# Fitting a nanobody to an AsnC/Lrp ligand-binding domain

A protein surface that mixes charged and nonpolar side chains poses a problem of balance. Covering nonpolar groups releases water and generally favors association, but burying a charge or a hydrogen-bonding group is costly unless the binder supplies a partner. The target here, a transcription regulator AsnC/Lrp ligand-binding domain protein from unclassified Theionarchaea, presents such a mixture across its helices and adjoining loops.

Target sequence: MIKVFVILRTDCPDIYECADKATHVPGVIRSVPLYGEGDIMIEMLVKDLRQLKVRNRLLRVNPLVKNTQTFICMDEVKE

Starting nanobody sequence: QVQLQESGGGLVQPGGSLRLSCSASGSSINNYLMGWYRQALGKQRELVANIFNSGYTNYIDSVKGRFTISRDNAKNMVYLQMNSLKPEDTAVYFCNAQDTSDDAIDDDAYYWGQGTQVTVSS

Predicted starting complex, target first:
Amino acid sequence: MIKVFVILRTDCPDIYECADKATHVPGVIRSVPLYGEGDIMIEMLVKDLRQLKVRNRLLRVNPLVKNTQTFICMDEVKE
Amino acid sequence: QVQLQESGGGLVQPGGSLRLSCSASGSSINNYLMGWYRQALGKQRELVANIFNSGYTNYIDSVKGRFTISRDNAKNMVYLQMNSLKPEDTAVYFCNAQDTSDDAIDDDAYYWGQGTQVTVSS
């Protein structure tokens, strides 16, 4: 499994509602509204990059999501 | 695979109502994000509304409060109730299914109906 973070840039009037809607996309572990205007951080697990493409499309089916930026995680720092 | 067939379009006066139906066959819609899109003459196809199996919905601003999308998974049906219709709603309406399963691949994730015409004319 590959861990990714996706930053959603949104026009959501209720950012908590939009963050909750994003949790219905398969593989989403957390959906966290960020300070600042309209941004949501998505943490998710995907099995490969092809599945990542499908999951990112599903994050954008809400028309209030205007842009996504995806970060694929390296190994975590231990200690 | 899923095949989609729309019905319920027609001619209606401004302020009127129509209910569109989308009948799915070939597969259950359980794992599909279902949606309605429309295409007016000379314009690009645009989302109208969609609905997850969980019941969560999205609407474009121009139809909020007037249109309601719903689904009946037992009957393999999706509906769009359109109230307070305006001339601007005139378009061909398309049913859409997007596979949300873990095994979905991007090129096979989309299915479209043939469309049904809605005309709102005074």
């Amino acid at each position: 499994m590959i861990k990714v973070f996706v930053i959603l840039r949104t026009d959501c009037p209720d950012i908590y509602e939009c963050a909750d809607k994003a949790t219905h996309v398969p593989g989403v572990i957390r959906s966290v509204p960020l300070y600042g205007e309209g941004d949501i951080m998505i943490e998710m697990l995907v099995k490969d990059l092809r599945q990542l493409k499908v999951r990112n499309r599903l994050l954008r089916v809400n028309p209030l999501v205007k842009n996504t930026q995806t970060f694929i995680c390296m190994d975590e720092v231990k200690e | 695979q899923v095949q989609l067939q729309e019905s319920g379009g027609g001619l209606v006066q401004p302020g009127g109502s129509l209910r569109l139906s989308c009948s799915a066959s070939g597969s259950s819609i359980n794992n599909y994000l279902m949606g309605w899109y429309r295409q007016a003459l000379g314009k690009q196809r645009e989302l109208v509304a969609n609905i997850f199996n969980s019941g969560y919905t999205n609407y474009i601003d121009s139809v909020k409060g007037r249109f309601t999308i719903s689904r009946d998974n037992a009957k393999n049906m999706v509906y769009l109730q359109m109230n307070s219709l305006k001339p601007e709603d005139t378009a061909v309406y398309f049913c859409n299914a997007q596979d949300t399963s873990d095994d979905a691949i991007d090129d096979d994730a989309y299915y479209w109906g043939q469309g049904t015409q809605v005309t709102v004319s005074s």

All structures and outcomes described here are model predictions, not experimental findings. Residues are numbered sequentially along each chain, without an antibody numbering scheme. Mutations are always in the binder, whose variable loops are CDR1, CDR2 and CDR3, and each trial is built on and compared with the best design so far.

## The CDR2 and CDR3 contact surfaces

Trial 1 combines N to G at position 58 in CDR2 with T to Y at position 100 in CDR3. The asparagine lies against target loop residues N62 and P63, and the threonine against target L58. Predicted affinity falls sharply, and the starting design stays. The variant cannot be placed reliably on the target. Glycine removes a contacting side chain while tyrosine adds bulk and a polar tip, and either could be responsible.

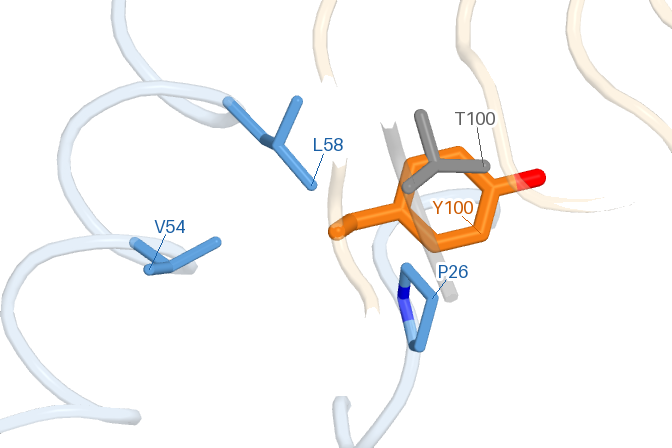
T to Y at position 100, with the old side chain gray, the new one orange, and target P26, V54 and L58 blue. In every panel, a dashed line is a polar contact in that particular model; the description keeps to bonds found in a majority of the models.

Trial 2 makes N to I at position 50 in CDR2 and A to Q at position 109 in CDR3. Binder N50 hydrogen-bonds to the backbone of target V61, while the alanine only grazes target R57. The pair greatly underperforms in silico and is dropped. No dependable binding geometry emerges. Isoleucine's side chain cannot form that hydrogen bond, a plausible cause, although the glutamine may contribute.

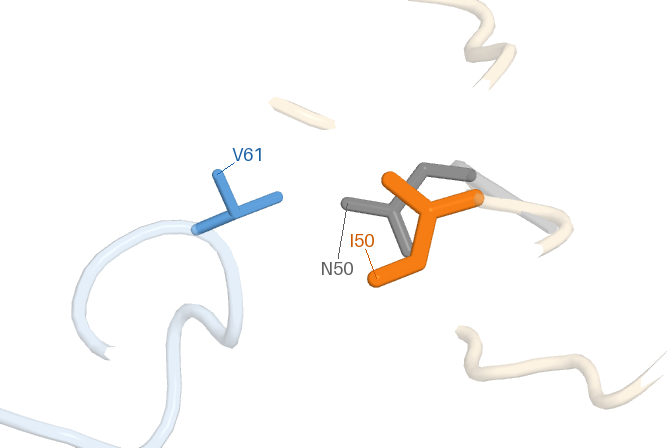
N to I at position 50, beside target V61.

Trial 3 changes D to Q at position 102, where the CDR3 aspartate forms a salt bridge with target R55. The mutation is predicted to be neutral and is not kept. The glutamine makes backbone hydrogen bonds with target Q51 and R55. Elsewhere, binder I105 meets target Q51 and binder D107 pairs with target K53, while binder Y110 loses its hydrogen bond to target R57. These gains and losses may roughly cancel.

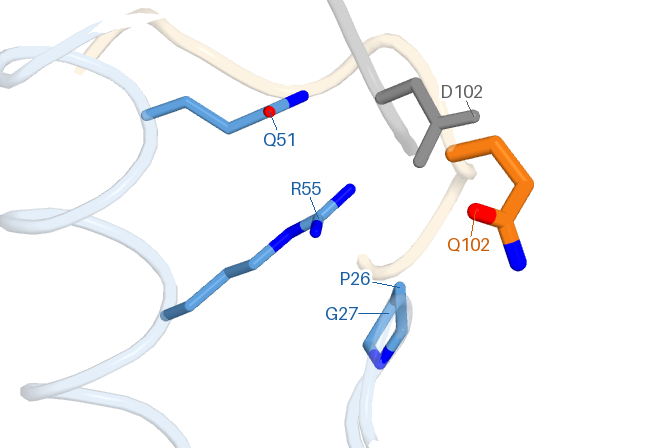
D to Q at position 102, with target P26, G27, Q51 and R55.

Trial 4 pairs S to V at position 54 in CDR2 with T to F at position 100. The serine touches and hydrogen-bonds to target H24, and the threonine rests on target L58. The result is a predicted gain, and both mutations are carried forward. The valine still touches target H24, without the hydrogen bond, and the phenylalanine spans target V25, P26 and L58. Binder Y110 loses its hydrogen bond to target R57. Covering more nonpolar surface probably outweighs the lost bonds, though neither mutation can be credited alone.

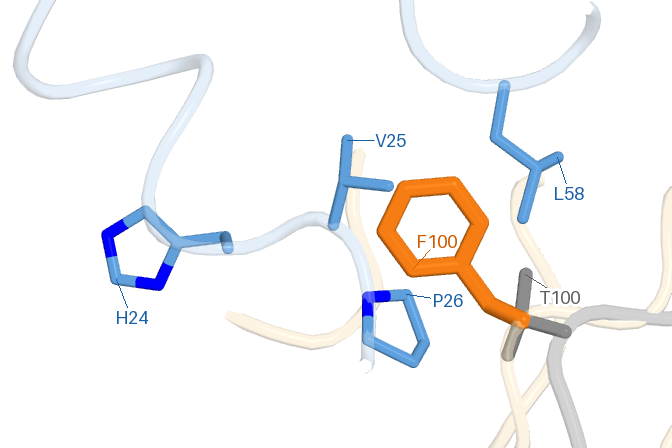
T to F at position 100, with target H24, V25, P26 and L58.

## Around the target's lysines and arginines

Trial 5 introduces T to R at position 57, a CDR2 residue whose backbone hydrogen-bonds to target K21. Predicted affinity is essentially unchanged, so threonine stays. Arginine makes the same bond, and a contact made through the main chain plausibly depends little on the side chain.

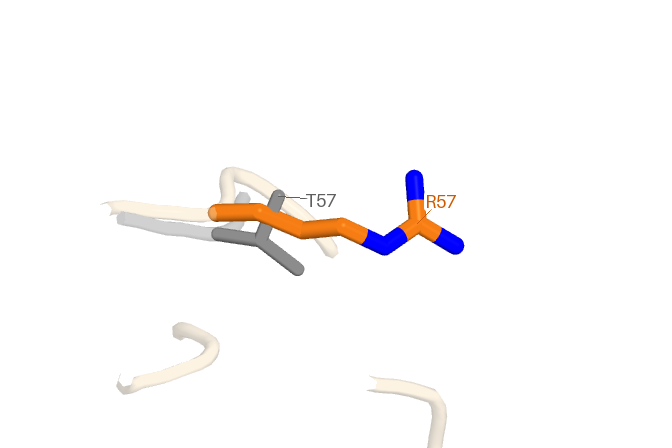
T to R at position 57, with no target residue near enough to be drawn.

Trial 6 alters CDR3 with I to T at position 105 and Y to R at position 110. The isoleucine now has no consistent partner, and the tyrosine leans on target R57. This variant outperforms the best design so far in silico and replaces it. The threonine brushes target V54, and the new arginine lies against target R57 despite their like charges. These contacts do not explain the gain.

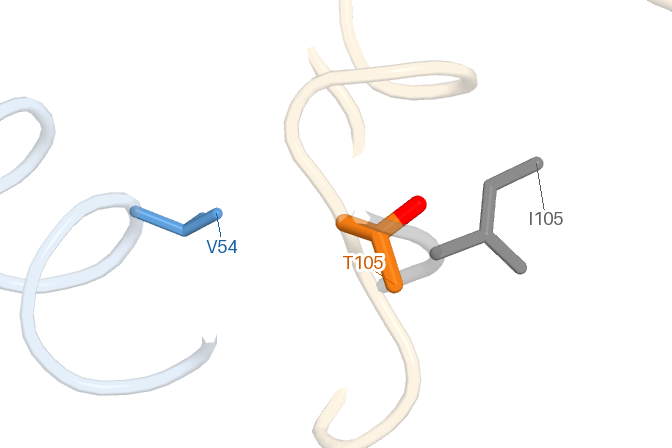
I to T at position 105, near target V54.

Trial 7 tests V to I at position 54 with D to N at position 102. The valine touches target H24, while the aspartate has a salt bridge with target R55 and a backbone hydrogen bond with target Q51. The predicted effect is negligible, and neither is retained. Isoleucine keeps the histidine contact, and asparagine has just a backbone hydrogen bond with target R55. Together with trial 3, this suggests that the charge at binder position 102 is dispensable.

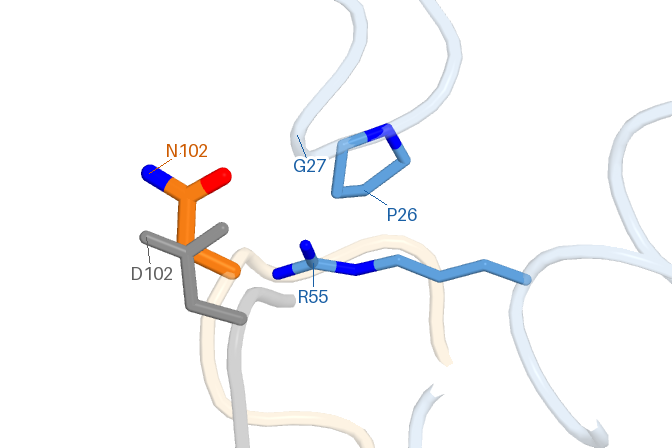
D to N at position 102, with target P26, G27 and R55.

## The target's loops and adjoining helices

Trial 8 combines N to S at position 58 with F to W at position 100. The asparagine now hydrogen-bonds to target K21 as well as touching target N62 and P63, and the phenylalanine covers target V25, P26 and L58. A large predicted loss follows, and the pair is discarded. There is no trustworthy complex to inspect. Serine may be too short to replace asparagine, tryptophan may be too large for its patch, or both.

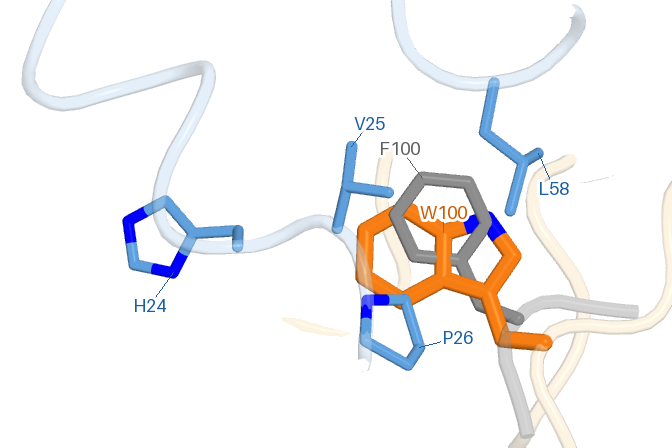
F to W at position 100, with target H24, V25, P26 and L58.

Trial 9 makes N to I at position 58 and T to W at position 105. The asparagine links target K21, N62 and P63, whereas the threonine scarcely reaches target V54. The combination is predicted to be strongly deleterious and is set aside. Its placement on the target is uncertain. Isoleucine is close to asparagine in size but lacks its amide, which may matter, although the bulky tryptophan could also interfere.

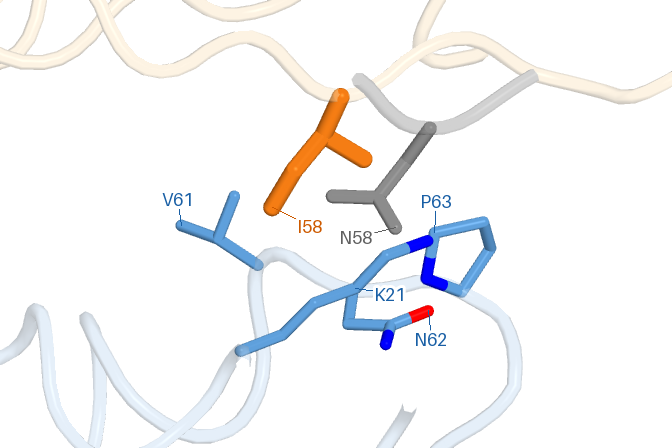
N to I at position 58, with target K21, V61, N62 and P63.

Trial 10 changes A to Y at position 104, a CDR3 residue in slight contact with target V54. In silico the variant performs about as well as its parent, and alanine is kept. The tyrosine finds no lasting partner. Binder Y56 gains contact with target D20, and binder D102 loses its backbone bond to target Q51. An aromatic ring presumably adds little when it has no surface to cover.

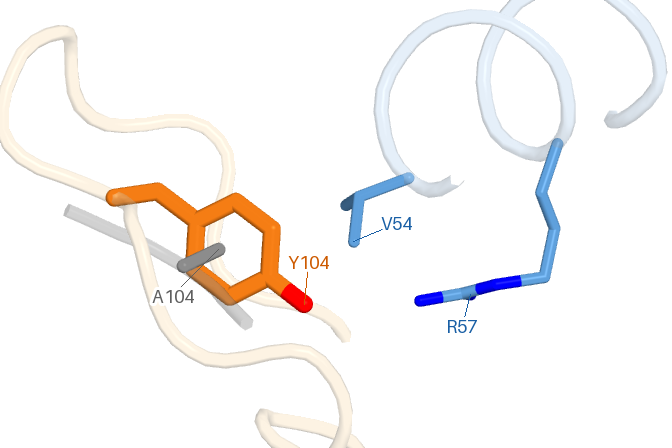
A to Y at position 104, with target V54 and R57.

Trial 11 makes N to S at position 50, replacing the side chain that hydrogen-bonds to the backbone of target V61. The predicted effect is strongly negative, so asparagine remains. The variant has no reliable bound arrangement, but here the loss belongs to a single mutation. Serine is polar yet shorter, so the likely requirement is a hydrogen-bonding group with enough reach, which isoleucine in trial 2 also lacks.

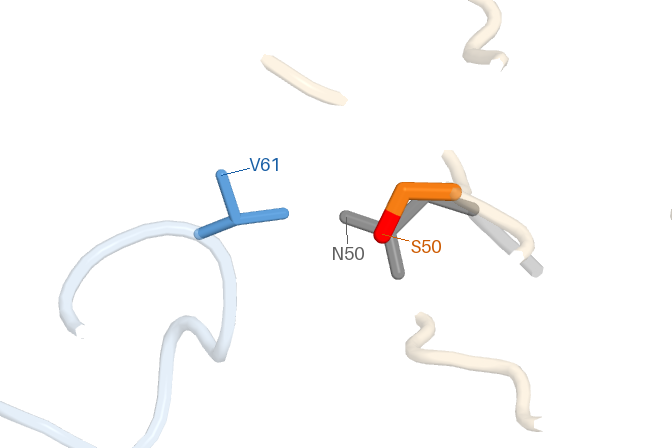
N to S at position 50, beside target V61.

## The binder's aromatic side chains

Trial 12 joins Y to R at position 56 in CDR2 with D to L at position 106 in CDR3. The tyrosine hydrogen-bonds to target D20 and lies across target K21 and H24, and the aspartate touches target V54. Predicted affinity falls steeply, and both mutations are rejected. No convincing complex is obtained. Arginine might pair with target D20, but it also removes a ring and brings positive charge near target K21. Losing the aspartate could matter too.

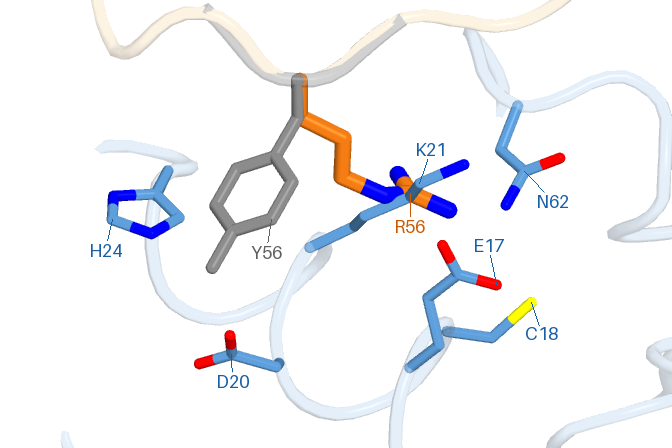
Y to R at position 56, with the variant overlaid on the earlier design's pose, near target E17, D20, K21 and H24.

Trial 13 changes F to Y at position 52, where the CDR2 ring contacts target H24 and V61. The mutation is predicted to be beneficial and joins the best design so far. The tyrosine contacts target K21 and V61. Binder Y56 gains contact with target D20, and binder F100 exchanges target P26 for H24. No hydrogen bond is seen for the added hydroxyl, so the benefit may come from a small adjustment in how the rings fit.

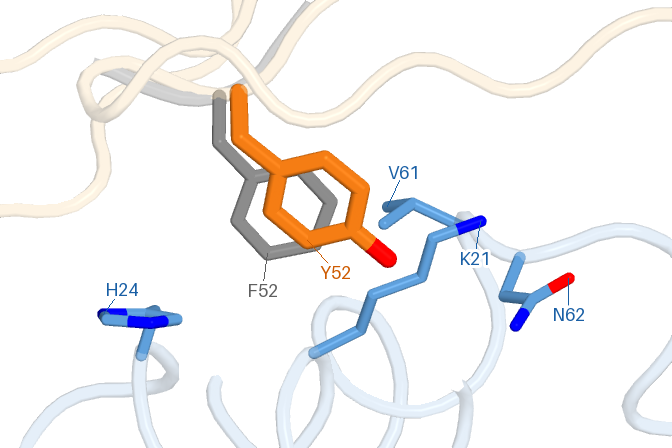
F to Y at position 52, with target K21, H24, V61 and N62.

Trial 14 combines Y to F at position 52 with F to R at position 100. The tyrosine meets target K21 and V61, and the phenylalanine covers target H24, V25 and L58. The variant underperforms severely in silico and is not kept. It has no well-defined position on the target. Because the first mutation simply restores the design from trial 6, the arginine is the likely main cause, probably because a charged group suits this largely nonpolar patch poorly.

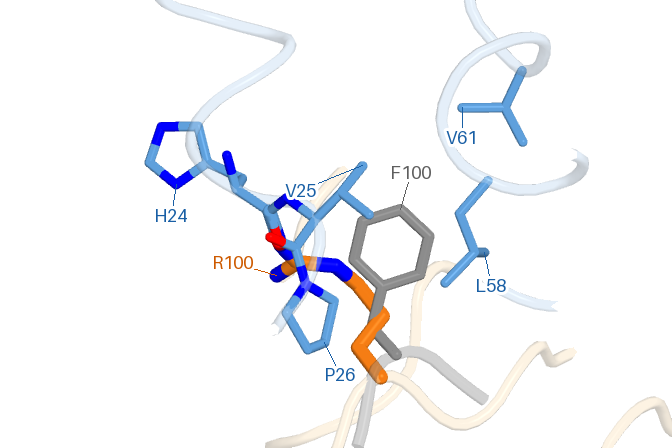
F to R at position 100, with target H24, V25, P26, L58 and V61.

## CDR3 beside target K53 and R57

Trial 15 makes Q to Y at position 98 and T to E at position 105, both in CDR3. The glutamine hydrogen-bonds to target R57, and the threonine lightly touches target V54 and R57. The outcome is a predicted loss, and neither mutation is carried forward. The tyrosine rests against target R57 and L58, and the glutamate forms a salt bridge with target K47. However, binder D102 loses its backbone bond to target Q51, binder D106 its salt bridge with target K53, and binder R110 its contact with target R57. The new interactions apparently fail to repay the disturbance along the loop.

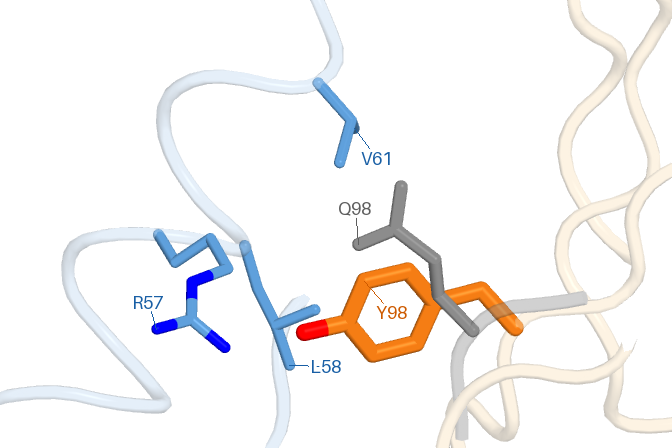
Q to Y at position 98, with target R57, L58 and V61.

Trial 16 pairs N to V at position 58 with D to E at position 106. The asparagine engages target K21, N62 and P63, while the aspartate touches target K53 and V54 and forms salt bridges with target K53 and R57. The predicted effect is heavily negative, and the pair is dropped. The complex cannot be modelled with confidence. Glutamate preserves the charge, which makes the lost amide the likelier cause, though a longer acid could also misalign the salt bridges.

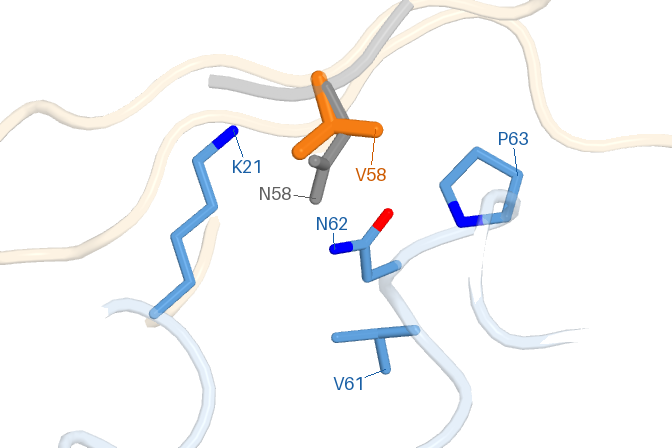
N to V at position 58, with target K21, V61, N62 and P63.

## The interface as a whole

The best design overall comes from trial 13. It carries F to Y at position 52, S to V at position 54, T to F at position 100, I to T at position 105 and Y to R at position 110. It greatly outperforms the starting nanobody in silico, and its interface is predicted with confidence.

Final sequence: QVQLQESGGGLVQPGGSLRLSCSASGSSINNYLMGWYRQALGKQRELVANIYNVGYTNYIDSVKGRFTISRDNAKNMVYLQMNSLKPEDTAVYFCNAQDFSDDATDDDARYWGQGTQVTVSS

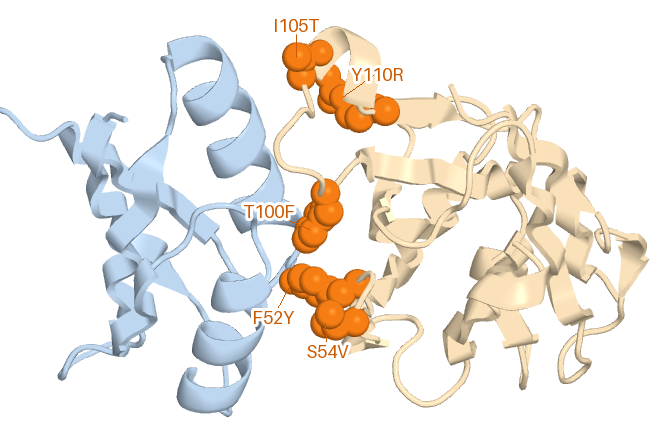
The final complex, with the target pale blue, the binder pale orange, and side chains that differ from the start as orange spheres.

In CDR2, the predictions favor precise polar contacts alongside aromatic rings. Binder N50 reaches the backbone of target V61, and binder N58 links target K21 to the loop at target N62 and P63. Every replacement of N58 accompanies a large predicted loss, though always with a second mutation. Tyrosines at binder positions 52 and 56 and a valine or isoleucine at 54 cover the helix around target K21 and H24, while binder L33 and L47 rest on target V61 and P63, respectively.

In CDR3, the favored designs place phenylalanine at position 100 over target V25 and L58, with binder Q98 and D106 supplying polar and acidic partners for the basic stretch around target K53 and R57. They also carry binder T105 and R110, a pair whose predicted benefit is unexplained. Binder positions 102 and 104, like 57 in CDR2, tolerate the substitutions tried without predicted gain.

The predictions argue most directly against shortening binder N50 or putting arginine at position 100. Less directly, they discourage larger rings at position 100 and replacement of binder Y56, N58, Q98 or D106.